The target is a chitin-binding type-2 domain-containing protein from Archangium, possibly just one domain of it. Its site spans several strands and neighbouring loops. The binder is a nanobody, numbered sequentially along its chain rather than by an antibody convention.

Target sequence: MPSALSRLLCAGVLVSLGGPGCVRSDDCDYRYRCVGGSQYEWCNVGSDFEIHRTLLECKAPNSACIQEDEDSVQCVLAPATVCDASFVDRCEGTWRVYCNERLGWVQAVDCVTLGRTGCLVDAALGKAVCD

Starting nanobody: QVKLQESGGGLVQPGGSLRLSCASSVPVFTLPFMGWYRQAPGKQRELVAGIDSDRKTYYADSVKGRFTISRDDAKNTVFLQMNSLTTEDTAVYYCNADDITPVGAKVYWGQGTQVTVSS

Predicted structure:
């Protein structure tokens, strides 16, 4: 019979009890998780083999955090913009603003950061690409 | 997308050795962390050994001195050499990697390879 107290204490409340089936704050049950609109937490095991939690920030223009799966996060264009059939890729300077079709959200990437010179719209594909 | 492929698992007697391999579809030196986890029946998955992009290595206390993680950049492969195996080392061993990009942090897992230590 599962204890109602154990399940209640584990429902997002940090406690030191550590009962079976609980997610304790000192465990890495996740690797990365969104914890605010623009923030995510990295849970890692340091060289001392102790659990460390580091708060990280999604950087503008991709300043909205979404949870992709149990362990992975994505930083997407803020305000968060869903890809629909009407979305058209664009270049903003050297930045490629595009629909990440696998994710279903709009992201921006600076082509210079990827080692390219700039962004252009490929009229044949209807997409923004790094040159 | 990082793809990880484990190999080298199998059946071995106590005191024996095995070498696990994890091949990566991308250059392993670009990945901030790669590691081996294991999960025995009825237990939670636990970190066994890890190696970062600077080749710094990490080991669980239960395997220190017996297991060695290493990285071969030319083969895009991370290895786990397991010596002096005991029945308590029986588990499914998973390769794991982090990939950090300007747009997020993503964790990849291999399919797992079974290691069974029994006489």
């Amino acid at each position: 019979m599962p204890s109602a107290l154990s399940r209640l204490l584990c429902a997002g409340v940090l406690v030191s009890l550590g009962g079976p089936g609980c997610v304790r704050s000192d465990d890495c049950d996740y690797r990365y998780r969104c914890v605010g609109g623009s923030q995510y937490e990295w849970c890692n095991v340091g060289s001392d083999f102790e659990i460390h939690r580091t708060l990280l920030e999604c950087k503008a223009p991709n300043s909205a955090c979404i949870q992709e799966d149990e362990d992975s996060v994505q930083c997407v264009l803020a305000p968060a913009t869903v890809c629909d059939a009407s979305f058209v890729d664009r270049c903003e300077g050297t930045w490629r603003v595009y629909c990440n079709e696998r994710l279903g959200w709009v992201q921006a990437v600076d082509c210079v950061t990827l080692g390219r010179t700039g962004c252009l719209v490929d009229a044949a594909l209807g997409k923004a690409v790094c040159d | 997308q990082v793809k990880l492929q484990e190999s080298g698992g199998g059946l071995v007697q106590p005191g024996g050795s095995l070498r696990l391999s994890c091949a990566s579809s991308v250059p392993v030196f670009t990945l901030p962390f790669m590691g081996w986890y294991r999960q025995a029946p009825g237990k939670q998955r636990e970190l066994v050994a890890g190696i970062d992009s600077d080749r710094k290595t990490y080991y669980a206390d239960s395997v220190k001195g017996r297991f060695t993680i290493s990285r071969d950049d030319a083969k895009n492969t991370v290895f786990l050499q397991m010596n002096s195996l005991t029945t308590e080392d029986t588990a499914v061993y998973y390769c794991n990697a982090d990939d950090i990009t300007p747009v997020g942090a993503k964790v990849y897992w291999g399919q797992g390879t079974q290691v069974t230590v029994s006489s």

Initially, the binder's CDR3 loop lies along the target's Ser72 to Cys75 strand and reaches target Arg31 and Tyr32. The binder's CDR2 and framework cover target Val45 to Phe49.

All structures and changes in binding here are predicted, not measured. Each trial makes substitutions in the baseline, the best binder design so far.

## Trial 1: CDR3

How would you characterise the binding outcome of G104S+A105R?

Impaired binding is predicted. In the baseline, Gly104 grazes the target strand, while Ala105 packs against target Tyr32 and makes a backbone hydrogen bond with target Val73. The variant has no reliable pose. Larger side chains may crowd this close approach, though neither substitution is tested alone.

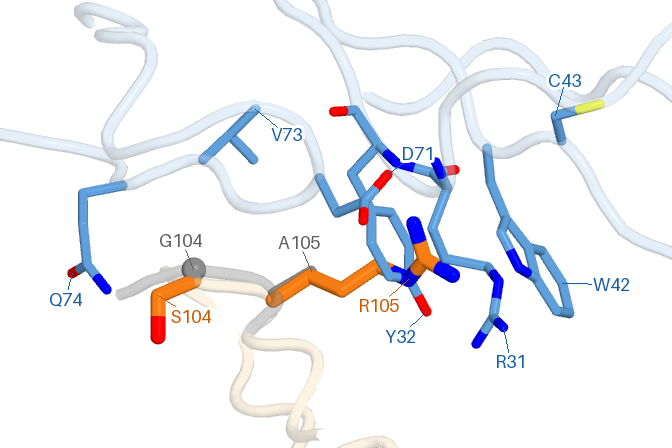
G104S+A105R overlaid on the baseline pose near target Tyr32, Val73 and Gln74, with old side chains gray, new ones orange and target residues blue. Dashes in these pictures mark polar contacts in a single prediction; the discussion ignores those that don't recur across predictions.

## Trial 2: CDR3

What change in predicted affinity results from P102S+A105L?

Predicted affinity falls. Pro102 has no lasting target contact, whereas Ala105 sits against target Tyr32. The variant cannot be placed with confidence. Leucine may be too large there, although losing proline's rigidity could also matter.

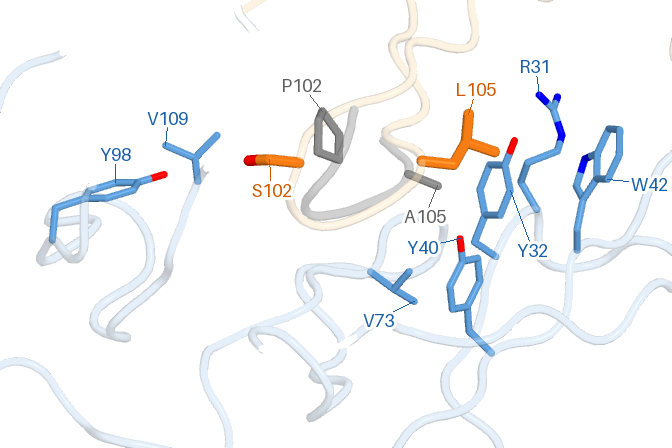
P102S+A105L overlaid on the baseline pose near target Tyr32, Tyr40 and Val73.

## Trial 3: CDR2

Does predicted binding rise after Y58E?

No, it stays about flat. Tyr58 lies against target Gly46, Ser47 and Phe49, while glutamate only brushes target Val45. The ring's packing apparently contributes little overall.

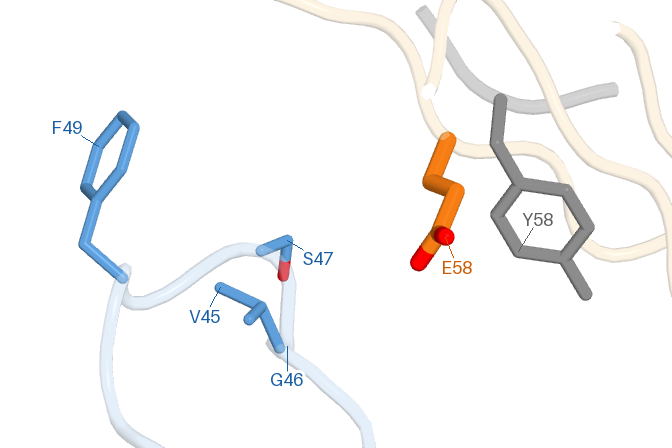
Y58E beside target Val45, Gly46, Ser47 and Phe49.

## Trial 4: CDR2

What binding outcome would you expect from K56N?

Predicted binding is essentially unchanged. Lys56 only skims target Ser47, so there seems little to lose. The variant's pose is uncertain, however, which weakens that reading.

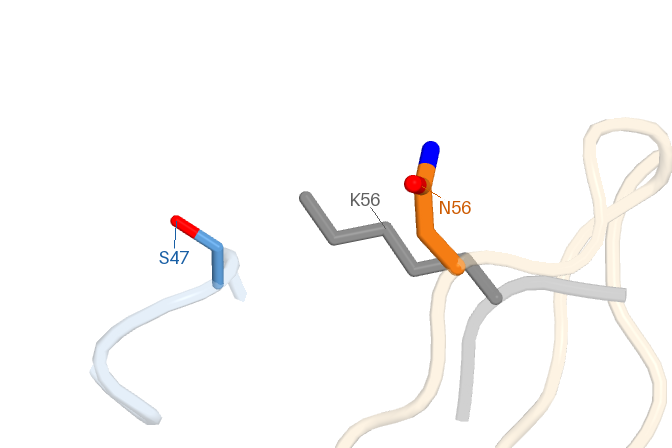
K56N near target Ser47.

## Trial 5: CDR3

How does predicted affinity respond to V103P+V107A?

Predicted affinity rises, and this becomes the baseline. Pro103 keeps valine's backbone hydrogen bond to target Cys75 and packs against target Asn62 and Cys75 instead of Gln107. Ala107 retains packing on target Arg31 and Asp71, gives up Tyr32, and moves its backbone hydrogen bond from Ser72 to Asp71.

The pose shifts: binder Pro32 and Asp98 now pack against target Trp42, with Asp98 also hydrogen bonding to it, while binder Lys106 loses its salt bridge to target Glu68. Engaging Trp42 may explain the gain, but neither substitution can be credited alone.

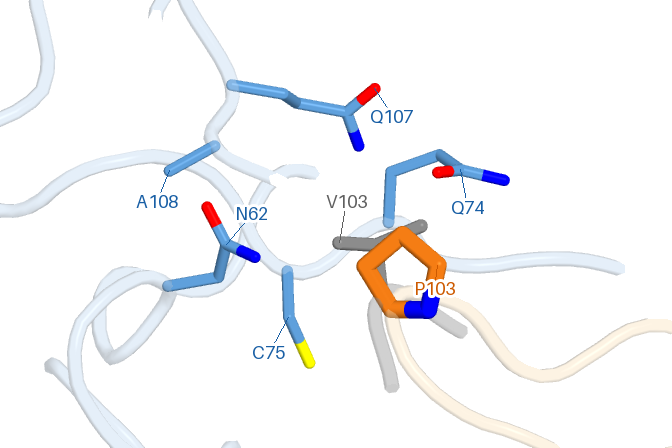
V103P beside target Asn62, Cys75 and Gln107.

## Trial 6: CDR3

Is binding predicted to rise after D98Y+P103Y?

No, it falls sharply, and no dependable pose emerges. Asp98 forms a salt bridge with target Arg31 and hydrogen bonds with target Tyr32 and Trp42, while Pro103 rests against target Asn62 and Cys75. Tyrosine lacks aspartate's charge and compactness, a plausible cause, though both positions change together.

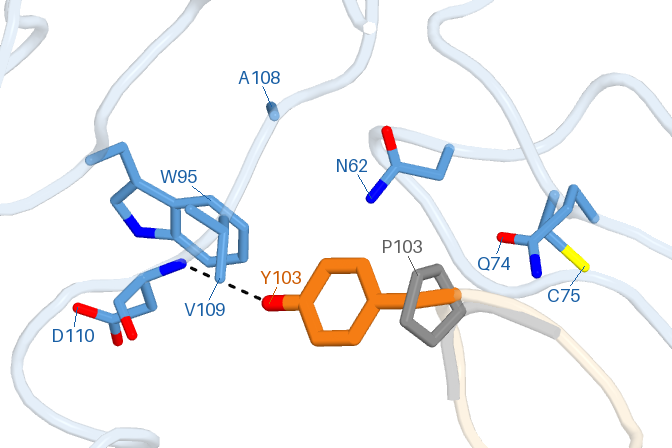
P103Y near target Asn62, Cys75 and Val109.

## Trial 7: CDR3

How would you characterise the binding outcome of K106N?

Severely impaired binding is predicted, with no trustworthy pose. Lys106 merely packs against target Ser72, which does not explain so large a loss. Its length or positive charge may matter near the target's acidic Glu68 and Asp71.

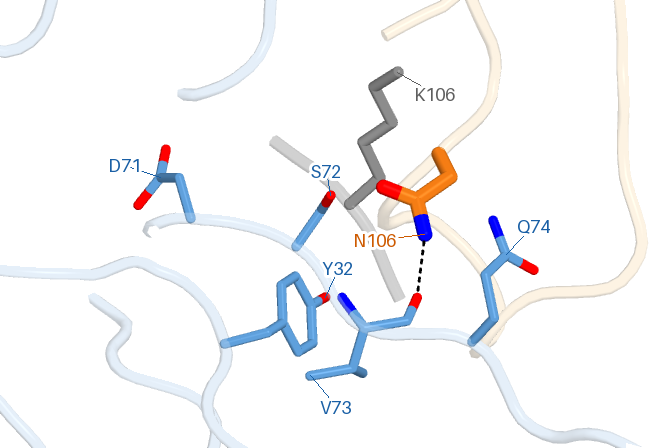
K106N near target Asp71, Ser72 and Gln74.

## Trial 8: CDR3

What happens to predicted affinity with A107R?

It rises, and A107R joins the baseline. Arginine keeps alanine's packing on target Arg31 and Asp71 and its backbone hydrogen bond to Asp71, then adds a salt bridge to that aspartate. This pairing seems to outweigh the like charge of target Arg31 nearby. Binder Asn96 also loses its hydrogen bond to Arg31, and binder Asp98 its packing there.

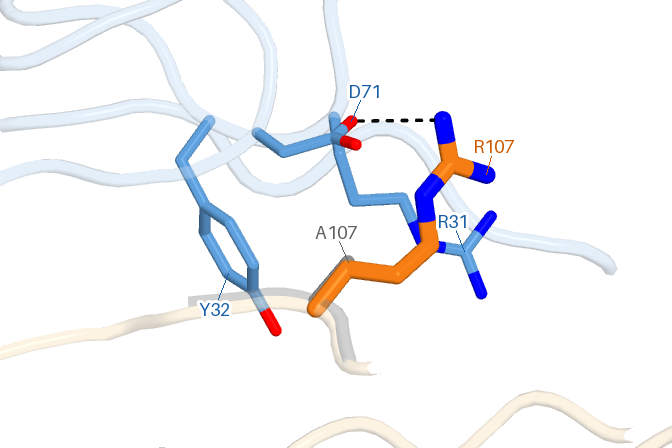
A107R beside target Arg31, Tyr32 and Asp71.

## Trial 9: CDR1 and CDR3

Does predicted binding rise after P32A+P103W?

Yes, it rises, and both substitutions are carried forward. In CDR1, Ala32 packs against target Trp42 as proline does. Trp103 preserves the backbone hydrogen bond to target Cys75 but moves its packing from Cys75 to Val109, and binder Ile100 gains contact with target Trp42. Added hydrophobic contact may help, though the substitutions' shares are unknown.

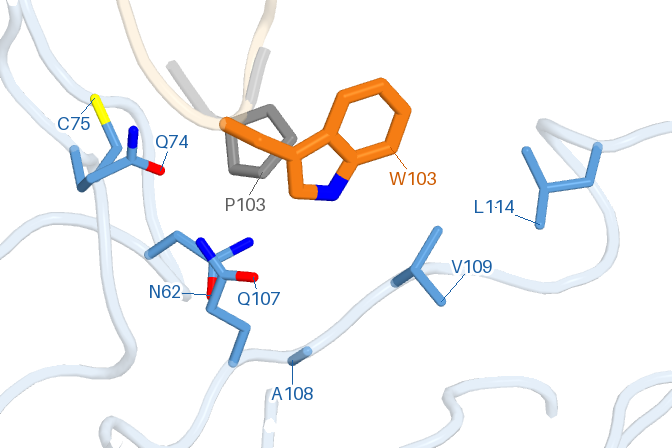
P103W beside target Cys75, Ala108 and Val109.

## Trial 10: CDR1 and CDR2

What binding outcome would you expect from A32Y+Y58L?

Little change is predicted, so the baseline stays. The binder's new Tyr32 rests on target Trp42, as alanine does. Leu58 keeps tyrosine's contacts with target Gly46, Ser47 and Phe49 and adds Val45. Both positions appear tolerant.

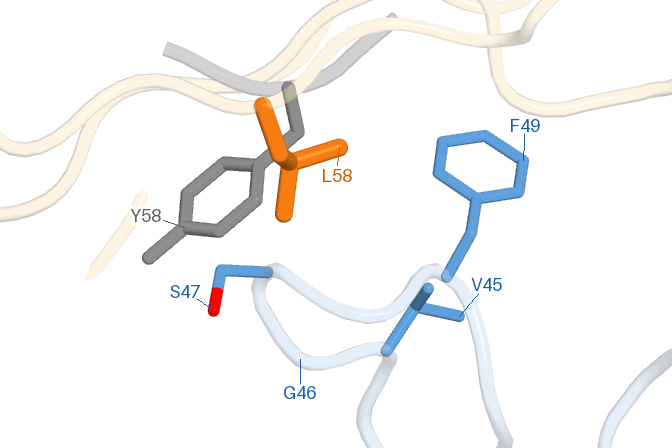
Y58L beside target Val45, Gly46, Ser47 and Phe49.

## Trial 11: CDR3

How does predicted affinity respond to D99F+K106I?

Predicted affinity falls steeply. Asp99 grazes target Tyr32, and phenylalanine finds no stable partner. Ile106 only brushes target Ser72 and Gln74, whereas lysine packs against Ser72. The result echoes K106N, suggesting a need for a long, positive side chain, but D99F may contribute.

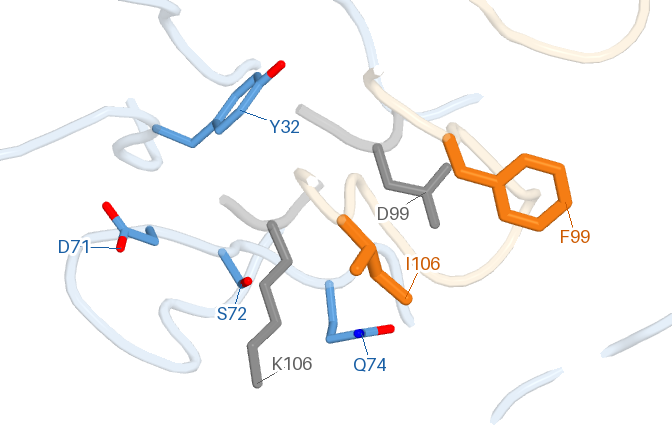
D99F+K106I near target Tyr32, Ser72 and Gln74.

## Trial 12: CDR3

Is binding predicted to rise after A105I?

No, it drops sharply, leaving no reliable pose. Ala105 nestles against target Tyr32 and Tyr40 while its backbone bonds to target Val73. Branched isoleucine probably cannot fit without disturbing that pairing. This single substitution supports the crowding suspected with arginine and leucine.

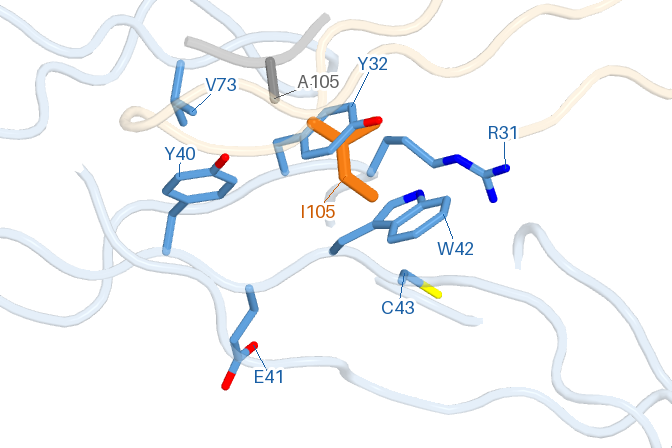
A105I overlaid on the baseline pose near target Tyr32, Tyr40 and Val73.

## Trial 13: CDR2 and CDR3

How would you characterise the binding outcome of K56L+D98Y?

Greatly impaired binding is predicted, and the pose is unresolved. Lys56 hardly reaches target Ser47, whereas Asp98 ties together target Arg31, Tyr32 and Trp42. Since K56N changes little and both D98Y variants fare badly, losing aspartate is the likelier cause.

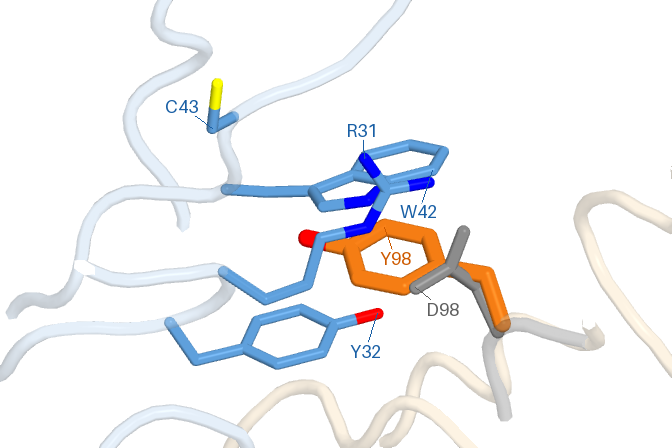
D98Y overlaid on the baseline pose near target Arg31, Tyr32 and Trp42.

## Trial 14: CDR3

What change in predicted affinity results from W103V+K106R?

Predicted affinity holds steady, and the baseline stands. Val103 keeps the backbone hydrogen bond to target Cys75 but loses tryptophan's packing on Val109. Arg106 retains lysine's packing on target Ser72, adds a hydrogen bond to it and forms a salt bridge with target Glu68, though it approaches the target's positive Arg102. Gains and losses may cancel, or both may be small.

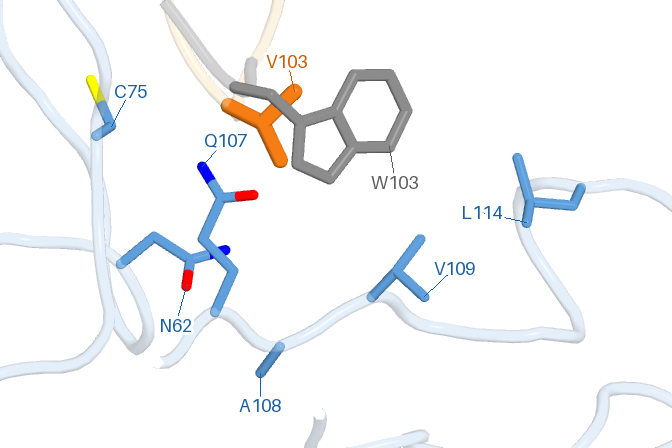
W103V near target Cys75, Gln107 and Val109.

## Trial 15: CDR3

Does predicted binding rise after N96Y+W103F?

No, it falls a long way. Phe103 keeps tryptophan's contacts with target Cys75 and Val109. Tyr96 has no lasting contact, whereas asparagine grazes target Arg31. Elsewhere, the salt bridges from binder Asp98 to target Arg31 and from binder Arg107 to target Asp71 disappear. Tyrosine's bulk may disturb this charged cluster, though it is not tested alone.

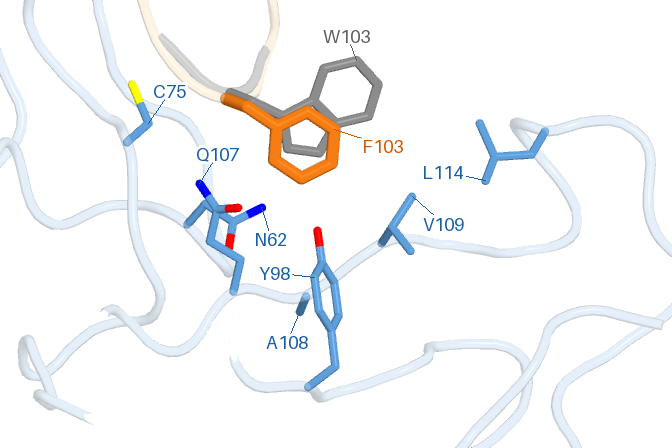
W103F beside target Cys75, Ala108 and Val109.

## Trial 16: CDR2

What binding outcome would you expect from R55G?

Binding is predicted to stay much the same, and the baseline is kept. Neither arginine nor glycine contacts the target consistently, so this position appears to lie outside the interface.

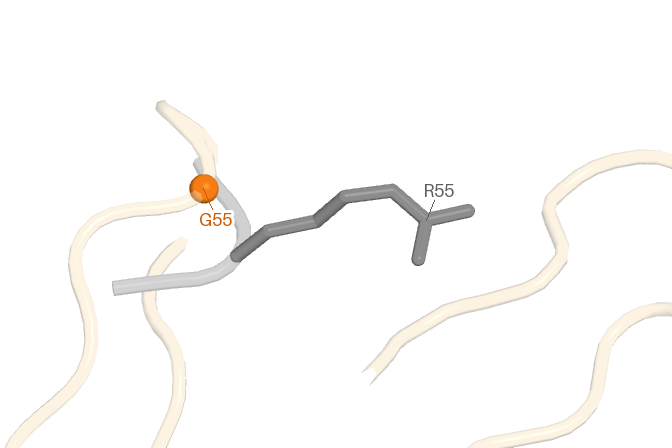
R55G, with no target residue close enough to draw.

## Trial 17: CDR1 and CDR3

What happens to predicted affinity with F33W+I100W?

It holds roughly steady, so neither substitution is kept. In CDR1, Trp33 extends phenylalanine's packing on target Trp42 to Asn44 and Val45. Trp100 keeps isoleucine's contacts with target Tyr32, Trp42 and Leu56 and adds a hydrogen bond to Tyr32. Binder Trp103 gains a hydrogen bond to the backbone of target Ala108, while binder Ala32 loses target Trp42. The larger rings seem to fit without net benefit.

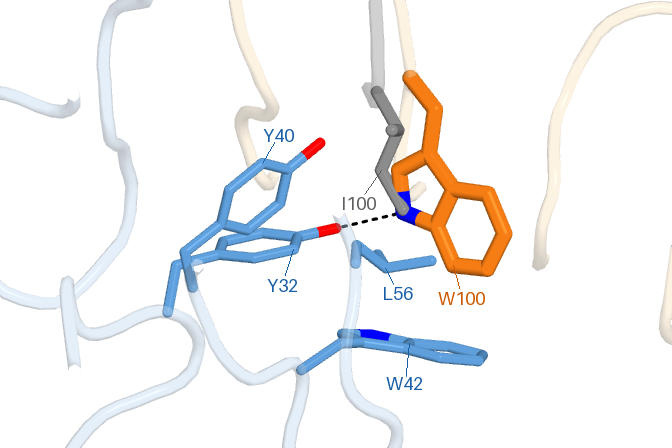
I100W beside target Tyr32, Trp42 and Leu56.

## Trial 18: CDR3

Is binding predicted to rise after N96R+I100V?

No, it falls heavily, and no credible pose remains. Asn96 lies at the edge of target Arg31, where arginine could bring crowding and repulsion. Valine may also cover target Tyr32, Trp42 and Leu56 less well than Ile100. The two effects cannot be separated.

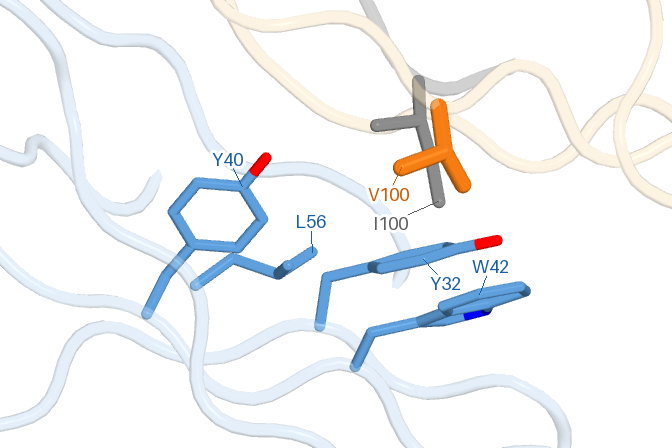
I100V near target Tyr32, Trp42 and Leu56.

## What the target wants

The best design is the baseline from trial 9, which differs from the start by P32A+V103W+V107R and is predicted to bind far better, with a confidently modelled interface.

Final nanobody: QVKLQESGGGLVQPGGSLRLSCASSVPVFTLAFMGWYRQAPGKQRELVAGIDSDRKTYYADSVKGRFTISRDDAKNTVFLQMNSLTTEDTAVYYCNADDITPWGAKRYWGQGTQVTVSS

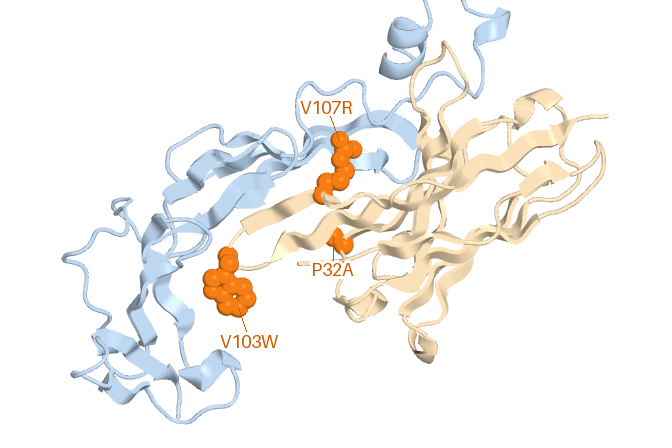
The final complex, with the target pale blue, the binder pale orange and side chains that differ from the start as orange spheres.

The predictions favor a CDR3 whose backbone pairs with target Asp71, Val73 and Cys75 through binder positions 107, 105 and 103. Position 105 needs a small side chain, as alanine provides against target Tyr32 and Tyr40. Position 103 appears more flexible, with tryptophan reaching target Val109.

They also favor complementary charges on the binder: Asp98 for target Arg31, Arg107 for target Asp71, and a long, positive side chain at 106. Binder Ala32, Phe33 and Ile100 supply hydrophobic cover for target Trp42. Binder Leu47, Tyr58 and Ala60 meet target Phe49, although position 58 tolerates change.

The clearest things to avoid are bulk at binder position 105 and asparagine at 106. Tyrosine at 98, isoleucine at 106 and large residues at 96 also look unfavorable, though that evidence comes only from paired substitutions.